# Designing a nanobody against a Sphingobacterium DUF4890 protein

The target is a DUF4890 domain-containing protein from an unclassified Sphingobacterium.

Target sequence, possibly a single domain: MKKLLSIAFAAALTVGVASAQETKPAERDYFIAKNVTESIVKSLTEKLALTKPQQDSIAKHVLISAKQETDILEAQGVAIKTKREQQEANLKARTAKVKTFLTKEQLDKWAKISKEEEEEEN

Starting nanobody, numbered sequentially along the chain: QVQLQESGGGLVQPGGSLRLSCAASGSTSSILFMGWYRQVPGKERELVATISTSGSTYFADSARGRFTISRGNAKNTVYLQMNNLKPEDTAVYYCWSILSKGYLTETWGQGTQVTVSS

A model of the two together, with the target as the first chain:
Amino acid sequence: MKKLLSIAFAAALTVGVASAQETKPAERDYFIAKNVTESIVKSLTEKLALTKPQQDSIAKHVLISAKQETDILEAQGVAIKTKREQQEANLKARTAKVKTFLTKEQLDKWAKISKEEEEEEN
Amino acid sequence: QVQLQESGGGLVQPGGSLRLSCAASGSTSSILFMGWYRQVPGKERELVATISTSGSTYFADSARGRFTISRGNAKNTVYLQMNNLKPEDTAVYYCWSILSKGYLTETWGQGTQVTVSS
């Protein structure tokens, strides 16, 4: 009752985003998701020296996450805080899955690289 | 952080051409896509064109065939060449970028006005 109006509003806007008025959303979303996936896998490969089997396994899961990311970015009528929470949850799930394909040495290297990147941003 | 600066907007007659530029500065290594949205007052922003770091492009139907998008990689600059402009292309054009710092985020330029009118 108290916050159901905001939930119903968000659900209605989400449905509206998926409506036929949106020009080719499936094609656009797939284009973005595919290219995002390729970029992320390329970056991880360069940073961690991924093997081809690791690349293929990781790409499959990153693509699923990237499709969810495009939905989050394109959602209308959704508060910025909510989008950030959805993005963080998606990233956490993707990262956990990706880590299952890595060696200990690659995991250690990734943690070091991630810390260095945070320091540069600050 | 990445900052985007547009230039090249203006007034043009129907059938004319404009070239928009967008220069990215800051932590540009995090950029995955750069591109353009436009907004007509009272309407939502709509994607016009985008280009990935690998050079792959996507165009909205309204732009396909009349607009091209290209990248000057050394300067992190993206260009939108708009040909055969029509009054319905009148809008504020925003440079837009998708960044990856663990997850995807968006950043936007301030916008440049394009007006197509006799």
């Amino acid at each position: 009752m108290k916050k159901l109006l905001s939930i119903a509003f968000a659900a209605a806007l989400t449905v509206g985003v998926a409506s036929a008025q949106e020009t080719k959303p499936a094609e656009r979303d797939y284009f973005i998701a595919k290219n995002v996936t390729e970029s992320i896998v390329k970056s991880l490969t360069e940073k961690l020296a991924l093997t081809k089997p690791q690349q293929d396994s990781i790409a499959k899961h990153v693509l699923i996450s990237a499709k969810q990311e495009t939905d989050i970015l394109e959602a209308q009528g959704v508060a910025i805080k909510t989008k950030r929470e959805q993005q963080e949850a998606n990233l956490k799930a993707r990262t956990a899955k990706v880590k299952t394909f890595l060696t200990k040495e690659q995991l250690d290297k990734w943690a070091k690289i991630s810390k260095e990147e945070e320091e540069e941003e600050n | 952080q990445v900052q985007l600066q547009e230039s090249g907007g203006g007034l043009v007659q129907p059938g004319g051409s404009l070239r928009l530029s967008c220069a990215a500065s800051g932590s540009t290594s995090s950029i995955l896509f750069m591109g353009w949205y436009r907004q007509v007052p009272g309407k939502e922003r709509e994607l016009v064109a985008t280009i990935s770091t690998s050079g792959s492009t996507y165009f909205a139907d309204s732009a396909r065939g009349r607009f091209t998008i290209s990248r000057g990689n050394a300067k992190n600059t993206v260009y939108l060449q708009m040909n055969n402009l029509k009054p319905e292309d009148t809008a504020v054009y925003y440079c837009w970028s998708i960044l990856s710092k663990g997850y995807l985020t968006e950043t936007w330029g301030q916008g440049t006005q394009v007006t197509v009118s006799s």

All structures and outcomes here are computed rather than measured, with each effect judged by comparing the scores of predicted interfaces.

## The CDR2 and CDR3 contact patches

How does the nanobody respond to Tyr58His/Leu104Asp?

In CDR2, Tyr58 rests against the target's Glu27, Arg28 and Phe31. In CDR3, Leu104 contacts the target's Val36 and Glu69, and its backbone hydrogen-bonds to Glu69 and Gln87. The design is far inferior by the score, so the starting nanobody remains the incumbent, the best so far. No reliable pose emerges. Aspartate may be repelled by Glu69 and histidine offers less surface than tyrosine, but the two effects cannot be separated.

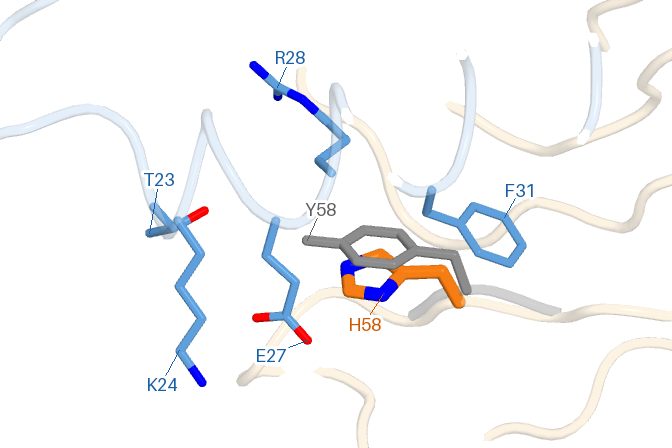
Tyr58His overlaid on the earlier pose near the target's Glu27, Arg28 and Phe31, with the old side chain gray, the new one orange and target residues blue. In every panel, a dashed line is a polar contact in that particular model; the text follows the consensus of the predictions, so the two can differ.

What comes of Lys101Asn/Tyr103Trp in CDR3?

Lys101 has no consistent partner, while Tyr103 lies against the target's Arg84, Gln87 and Leu91. By the score, this design is inferior to the incumbent, and its placement is uncertain. Tryptophan may be too bulky here, though removing the lysine's charge could also matter.

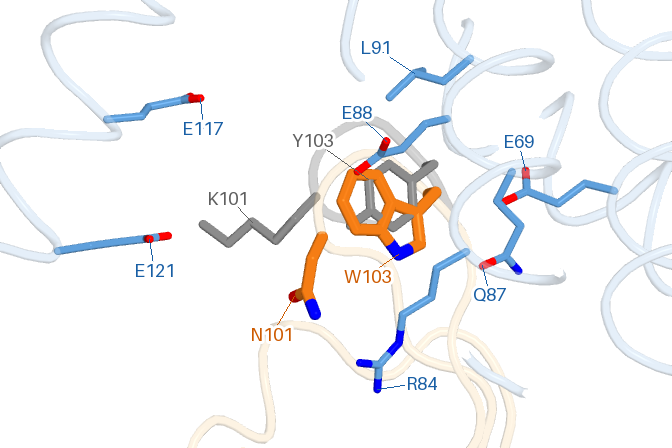
Lys101Asn/Tyr103Trp with the target's Arg84, Gln87, Leu91 and Glu121.

What does Ser52Val do in CDR2?

Ser52 only grazes the target's Asn35. The design is superior by the score and becomes the incumbent. Valine sits against both Asn35 and Phe31 of the target, probably filling space beside the aromatic ring that the small, polar serine leaves open.

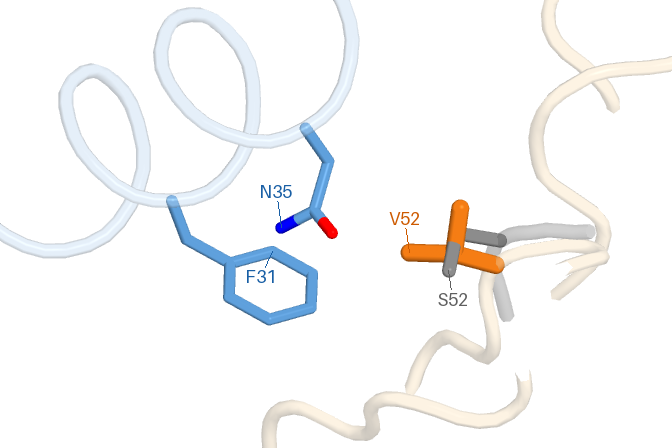
Ser52Val beside the target's Phe31 and Asn35.

How does Leu104Tyr fare?

Leu104 now touches the target's Val36, Glu69 and Leu73, with both backbone hydrogen bonds intact. The score rates the tyrosine design far inferior, and it has no dependable pose. The site may be shaped closely around leucine, so that a long, rigid ring pushes the backbone away from its partners.

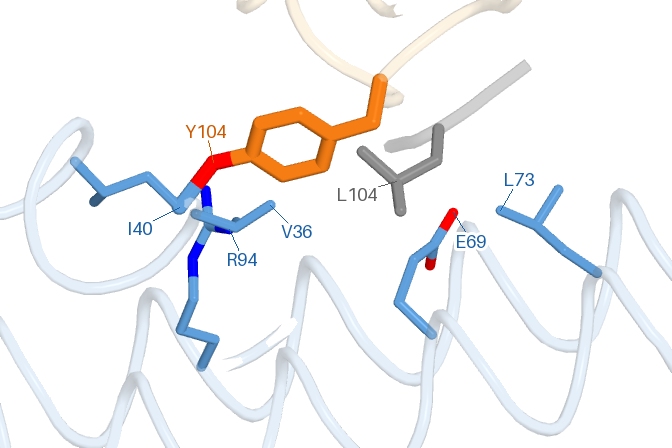
Leu104Tyr among the target's Val36, Ile40, Glu69 and Leu73.

What is the effect of Thr50Ser?

Thr50, in CDR2, leans on the target's Phe31. The design is far inferior by the score, and the model cannot place it with confidence. Serine keeps the hydroxyl and lacks only a methyl group, which suggests that this bit of nonpolar surface helps seat Phe31 or steady the loop.

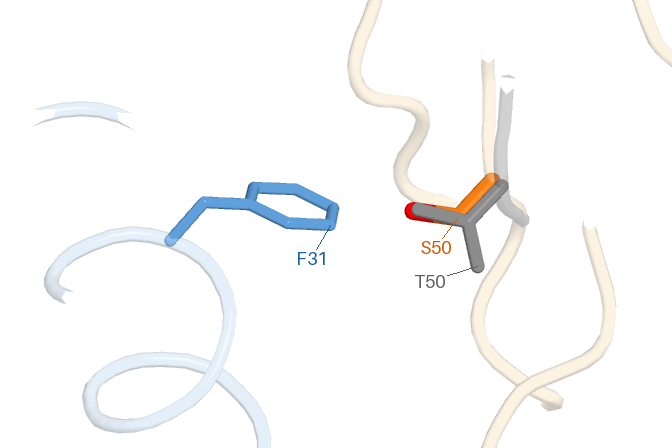
Thr50Ser next to the target's Phe31.

## The loops along the target's helices

Where does Leu32Phe/Tyr103Phe leave the design?

Leu32, in CDR1, meets the target's Val36 and Ser39, and Tyr103 at this stage contacts the target's Gln87. The pair is inferior by the score. Phe32 adds the target's Asn35 to its partners and Phe103 keeps Gln87, but the nanobody's Phe33 loses Val36 and its Leu104 loses Leu73. The larger residue at 32 may disturb neighboring packing, although neither mutation is tested alone.

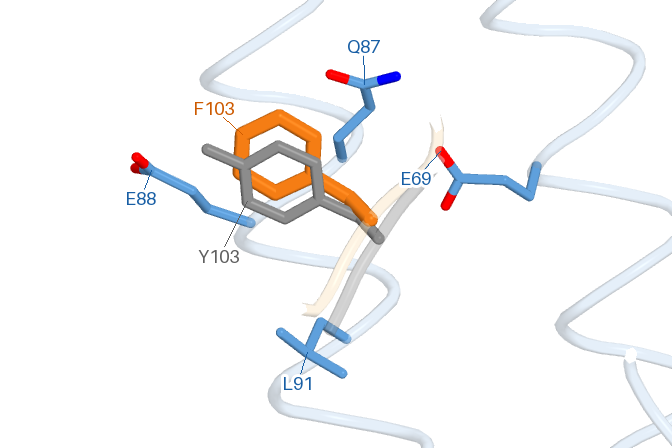
Tyr103Phe with the target's Gln87, Glu88 and Leu91.

What happens with Ser54Ile?

Ser54, in CDR2, makes only glancing contact with the target's Asn35. By the score the design is far inferior. The nanobody shifts, with Ile54 against the target's Lys42 and its Glu106 in a salt bridge with the target's Arg28. Meanwhile its Leu47 loses Arg28, and Val52 and Ser56 both lose Phe31. The new contacts seem a poor exchange for the packing around that ring.

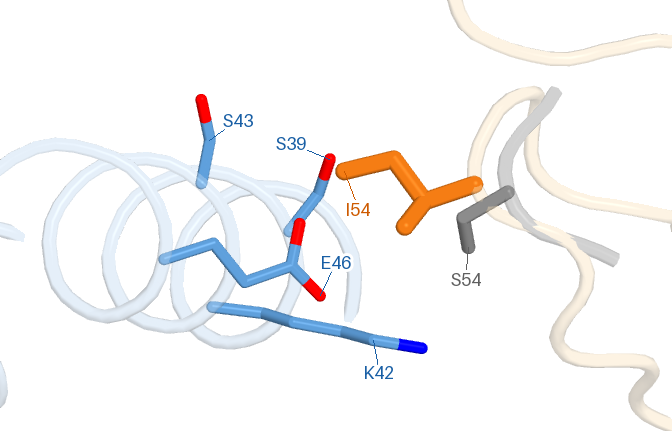
Ser54Ile near the target's Ser39, Lys42 and Glu46, with the old binder overlaid on the new pose.

How does Tyr103Ile compare with the incumbent?

Tyr103 rests on the target's Gln87. This design is far superior by the score and takes over as the incumbent, carrying Val52 with it. Ile103 keeps Gln87 and also reaches the target's Leu91, while the salt bridge from the nanobody's Asp61 to the target's Lys24 drops out. A compact, branched hydrocarbon probably fits this helix surface better than a ring. The starting tyrosine also touches Leu91, so that contact alone may not explain the gain.

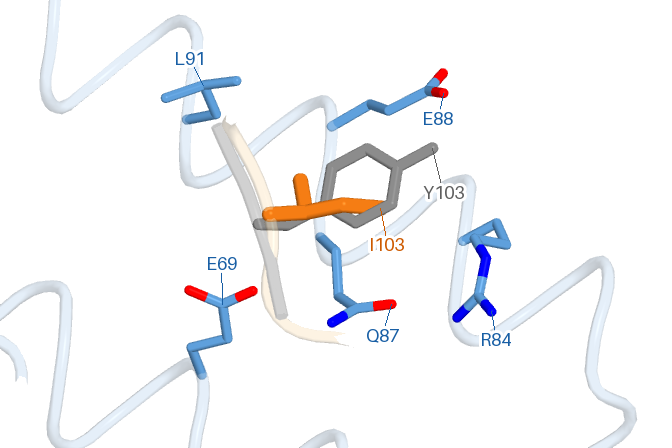
Tyr103Ile beside the target's Gln87, Glu88 and Leu91.

What follows from Gly102Leu?

Gly102, in CDR3, just brushes the target's Leu91 and Arg94. The leucine design proves far inferior by the score. In an altered pose, Leu102 lies against the target's Leu44, Lys47, Trp110 and Ile113, and the nanobody's Thr50 comes away from Phe31. The original arrangement may have no room for a side chain here, or may need a backbone bend that glycine makes easily.

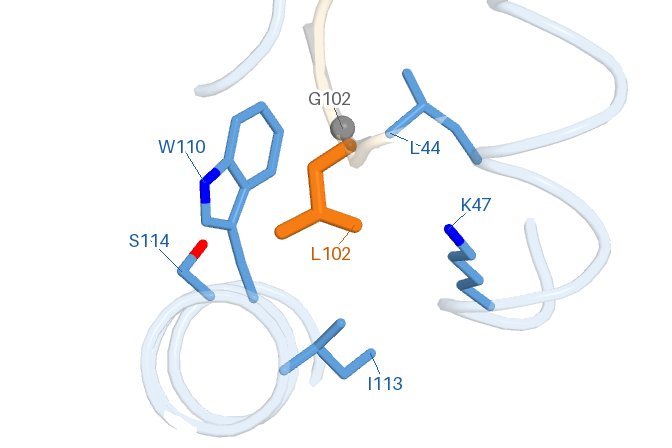
Gly102Leu with the target's Leu44, Lys47, Trp110 and Ile113, the old binder overlaid on the new pose.

## Positions 52 to 58 and the CDR3 contacts

What does Val52Pro/Ser56Gln do to CDR2?

Val52 contacts the target's Phe31 and Asn35, and Ser56 also lies against Phe31. The score puts this design far below the incumbent. The pose moves, leaving Pro52 only faintly in touch with Asn35, and Gln56 with Phe31 and Asn35. The nanobody's Trp96 gains the target's Ile32, but its Leu32 loses Val36 and its Tyr58 loses Arg28. Proline may distort the loop, with glutamine's share unknown.

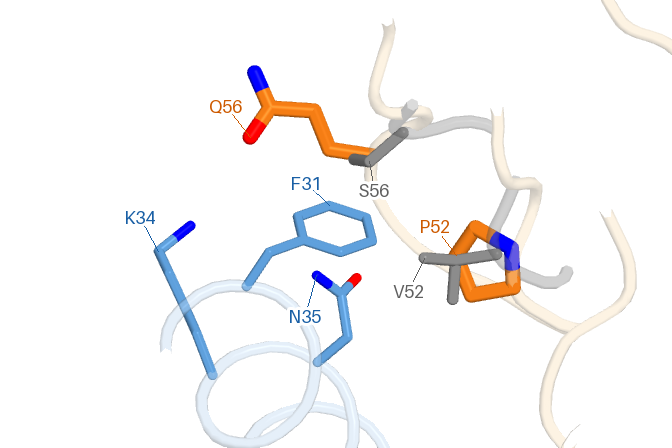
Val52Pro/Ser56Gln near the target's Phe31, Lys34 and Asn35.

How does the interface respond to Leu104Gln?

Leu104 sits among the target's Val36, Glu69 and Leu73, hydrogen-bonding through its backbone to Glu69 and Gln87. The design is far inferior by the score and yields no trustworthy pose. Glutamine is near leucine in size, but its amide is probably a poor partner for Val36 and Leu73. Taken with the aspartate and tyrosine designs, this suggests that both shape and nonpolar character matter.

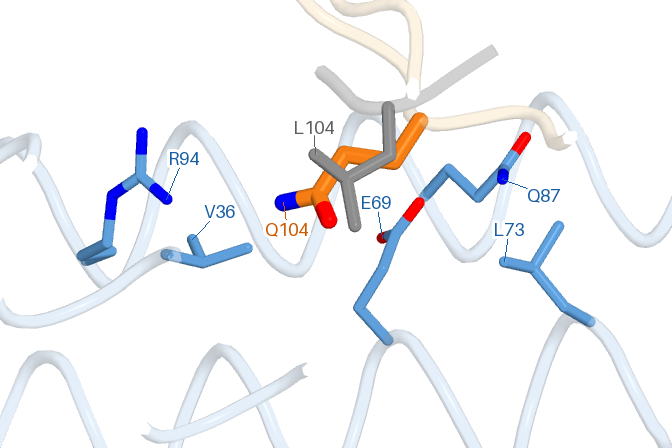
Leu104Gln among the target's Val36, Glu69, Leu73 and Gln87.

And what of Tyr58Arg?

Tyr58 spans the target's Glu27, Arg28 and Phe31. By the score, the arginine design is far inferior, with no settled placement. Arginine could in principle pair with Glu27, but it also brings positive charge toward Arg28 and removes an aromatic ring that likely supports the packing.

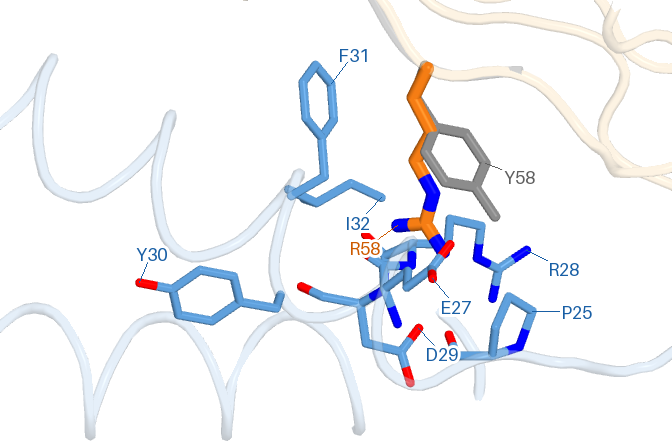
Tyr58Arg overlaid on the earlier pose by the target's Glu27, Arg28 and Phe31.

What results from Ser56Glu/Ile103Leu?

Ser56 touches the target's Phe31, and Ile103 its Gln87 and Leu91. The combination is far inferior by the score, and the model finds no convincing pose. Glutamate may be too long for position 56, or leucine's different branching may fit poorly at 103. Either could be responsible.

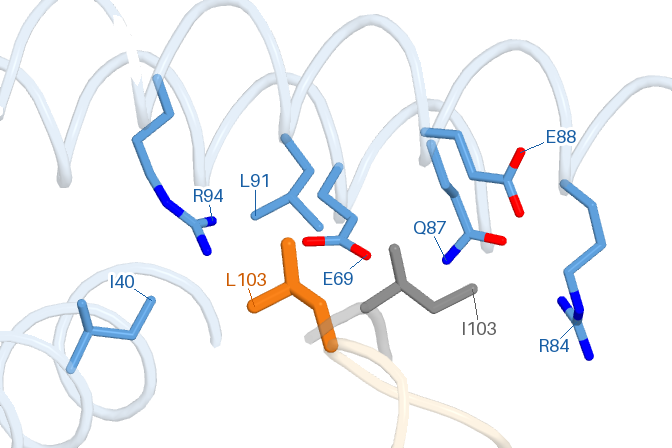
Ile103Leu overlaid on the earlier pose near the target's Gln87, Glu88 and Leu91.

How does Tyr58Lys/Ile103Asn turn out?

Tyr58 covers the target's Glu27, Arg28 and Phe31, while Ile103 meets its Gln87 and Leu91. The score marks the design as far inferior, and its pose is unresolved. Both mutations replace a packing side chain with a more polar one, plausibly loosening two separate patches, though their shares are unknown.

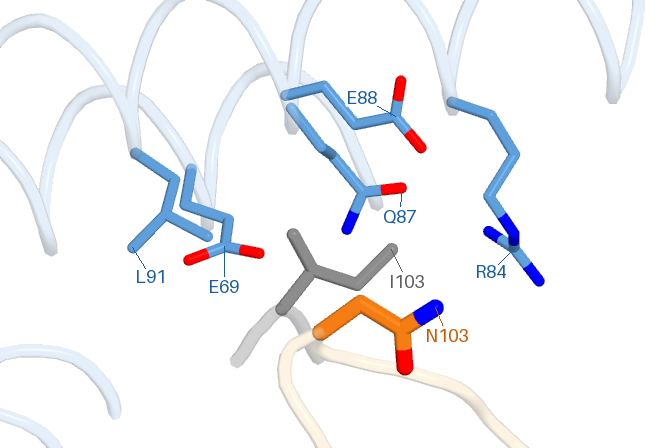
Ile103Asn overlaid on the earlier pose by the target's Arg84, Gln87 and Leu91.

What about Tyr58Leu/Ile103Tyr at the same positions?

Again Tyr58 starts against the target's Glu27, Arg28 and Phe31, and Ile103 against its Gln87 and Leu91. This design is inferior by the score. The pose shifts, with Leu58 keeping all three partners and Tyr103 keeping only Gln87. Undoing the earlier Tyr103Ile could account for the drop, so the effect of leucine at 58 stays uncertain.

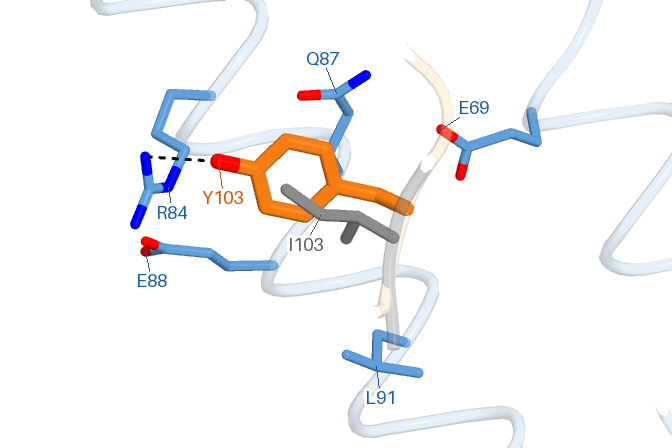
Ile103Tyr with the target's Gln87, Glu88 and Leu91.

What does Ser56Asp/Ile98Leu bring?

Ser56 lies against the target's Phe31, and Ile98, in CDR3, has no lasting contact in the incumbent. The design is superior by the score, and both mutations are carried forward. Asp56 keeps Phe31 and forms a salt bridge with the target's Lys34, although it also sits near the like-charged Glu38. Leu98 lightly touches the target's Ile32 and Leu73, and the nanobody's Gly102 gains a backbone hydrogen bond to the target's Arg94. The salt bridge is a plausible contributor, but so is a subtle resettling of CDR3.

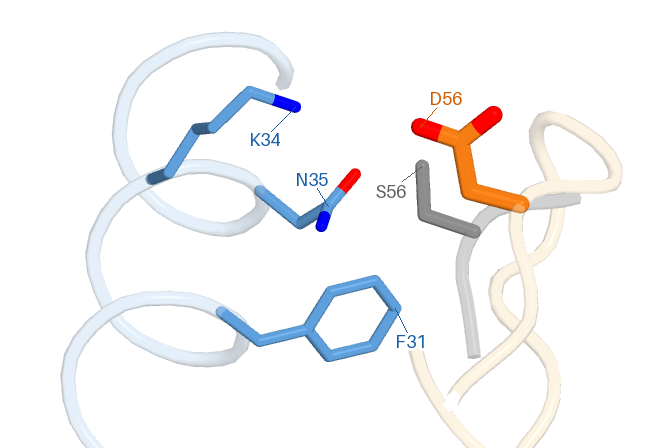
Ser56Asp beside the target's Phe31, Lys34 and Asn35.

## The surface facing the target's Phe31

What does Val52Pro do on its own?

Val52 nestles against the target's Phe31 and Asn35. The design is far inferior to the new incumbent by the score. Pro52 hardly reaches either partner, and as the pose moves, the nanobody's Leu32 loses Val36 and Ser39 and its Asp56 loses Phe31. Proline restricts the backbone and lacks an amide hydrogen, so it probably reshapes CDR2. It may also suffice to explain the earlier Val52Pro/Ser56Gln result.

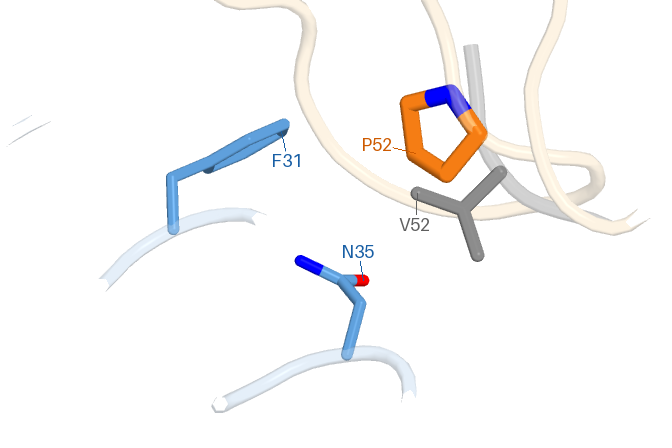
Val52Pro with the target's Phe31 and Asn35.

How does Thr57Trp affect the design?

Thr57, in CDR2, only skims the target's Phe31. By the score the design is far inferior, and no firm pose is predicted. So slight a contact does not explain the size of the drop. The large ring may disturb the loop that positions the neighboring Asp56 and Tyr58.

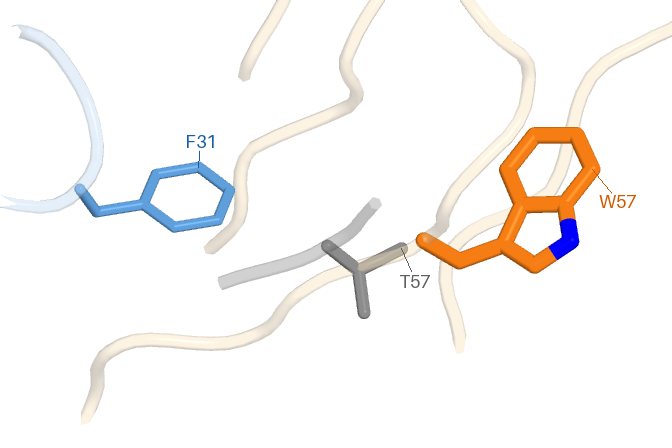
Thr57Trp overlaid on the earlier pose near the target's Phe31.

What is the outcome of Phe33Trp?

Phe33, in CDR1, is surrounded by the target's Phe31, Ile32, Asn35 and Val36. The tryptophan design is far inferior by the score and cannot be placed reliably. Phenylalanine likely fills this site already, leaving little room for a second ring.

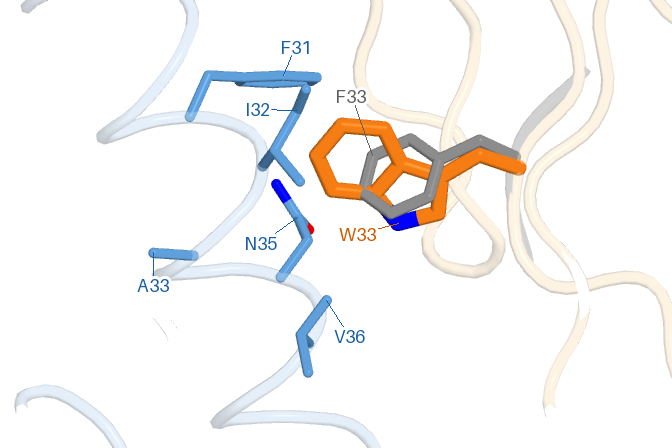
Phe33Trp overlaid on the earlier pose among the target's Phe31, Ile32, Asn35 and Val36.

## The interface as a whole

The best design overall carries Ser52Val/Ser56Asp/Ile98Leu/Tyr103Ile. It is far superior to the starting nanobody by the score, and its interface is predicted with confidence.

Final sequence: QVQLQESGGGLVQPGGSLRLSCAASGSTSSILFMGWYRQVPGKERELVATIVTSGDTYFADSARGRFTISRGNAKNTVYLQMNNLKPEDTAVYYCWSLLSKGILTETWGQGTQVTVSS

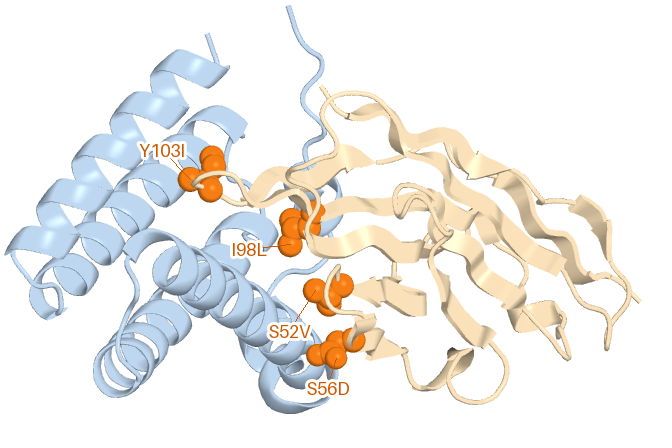
The whole final complex, with the target pale blue, the nanobody pale orange and the side chains that differ from the start as orange spheres.

The predictions favor close packing around the target's Phe31. The nanobody supplies it with phenylalanine at 33, small branched side chains at Thr50 and Val52, and tyrosine at 58, which also covers the target's Glu27 and Arg28. Its Leu32 and Leu47 extend this surface to the target's Val36 and Arg28, respectively.

In CDR3, the predictions favor glycine at 102, isoleucine at 103 against the target's Gln87, Glu88 and Leu91, and leucine at 104 against its Val36, Glu69 and Leu73. This stretch also makes backbone hydrogen bonds to the target's Glu69, Gln87 and Arg94.

In the final model, the nanobody's Asp56, Asp61 and Lys101 pair with the target's Lys34, Lys24 and Glu121, respectively. None of these salt bridges is tested in isolation, and Asp56 is favored only in company with Leu98.

The predictions disfavor added bulk at 33, 54, 57 and 102, proline at 52, serine at 50, positive charge at 58, and polar or aromatic replacements at 104. They favor modest changes that fill a gap or refine a fit while preserving the pose, over new contacts gained by pulling the nanobody away from the target's Phe31.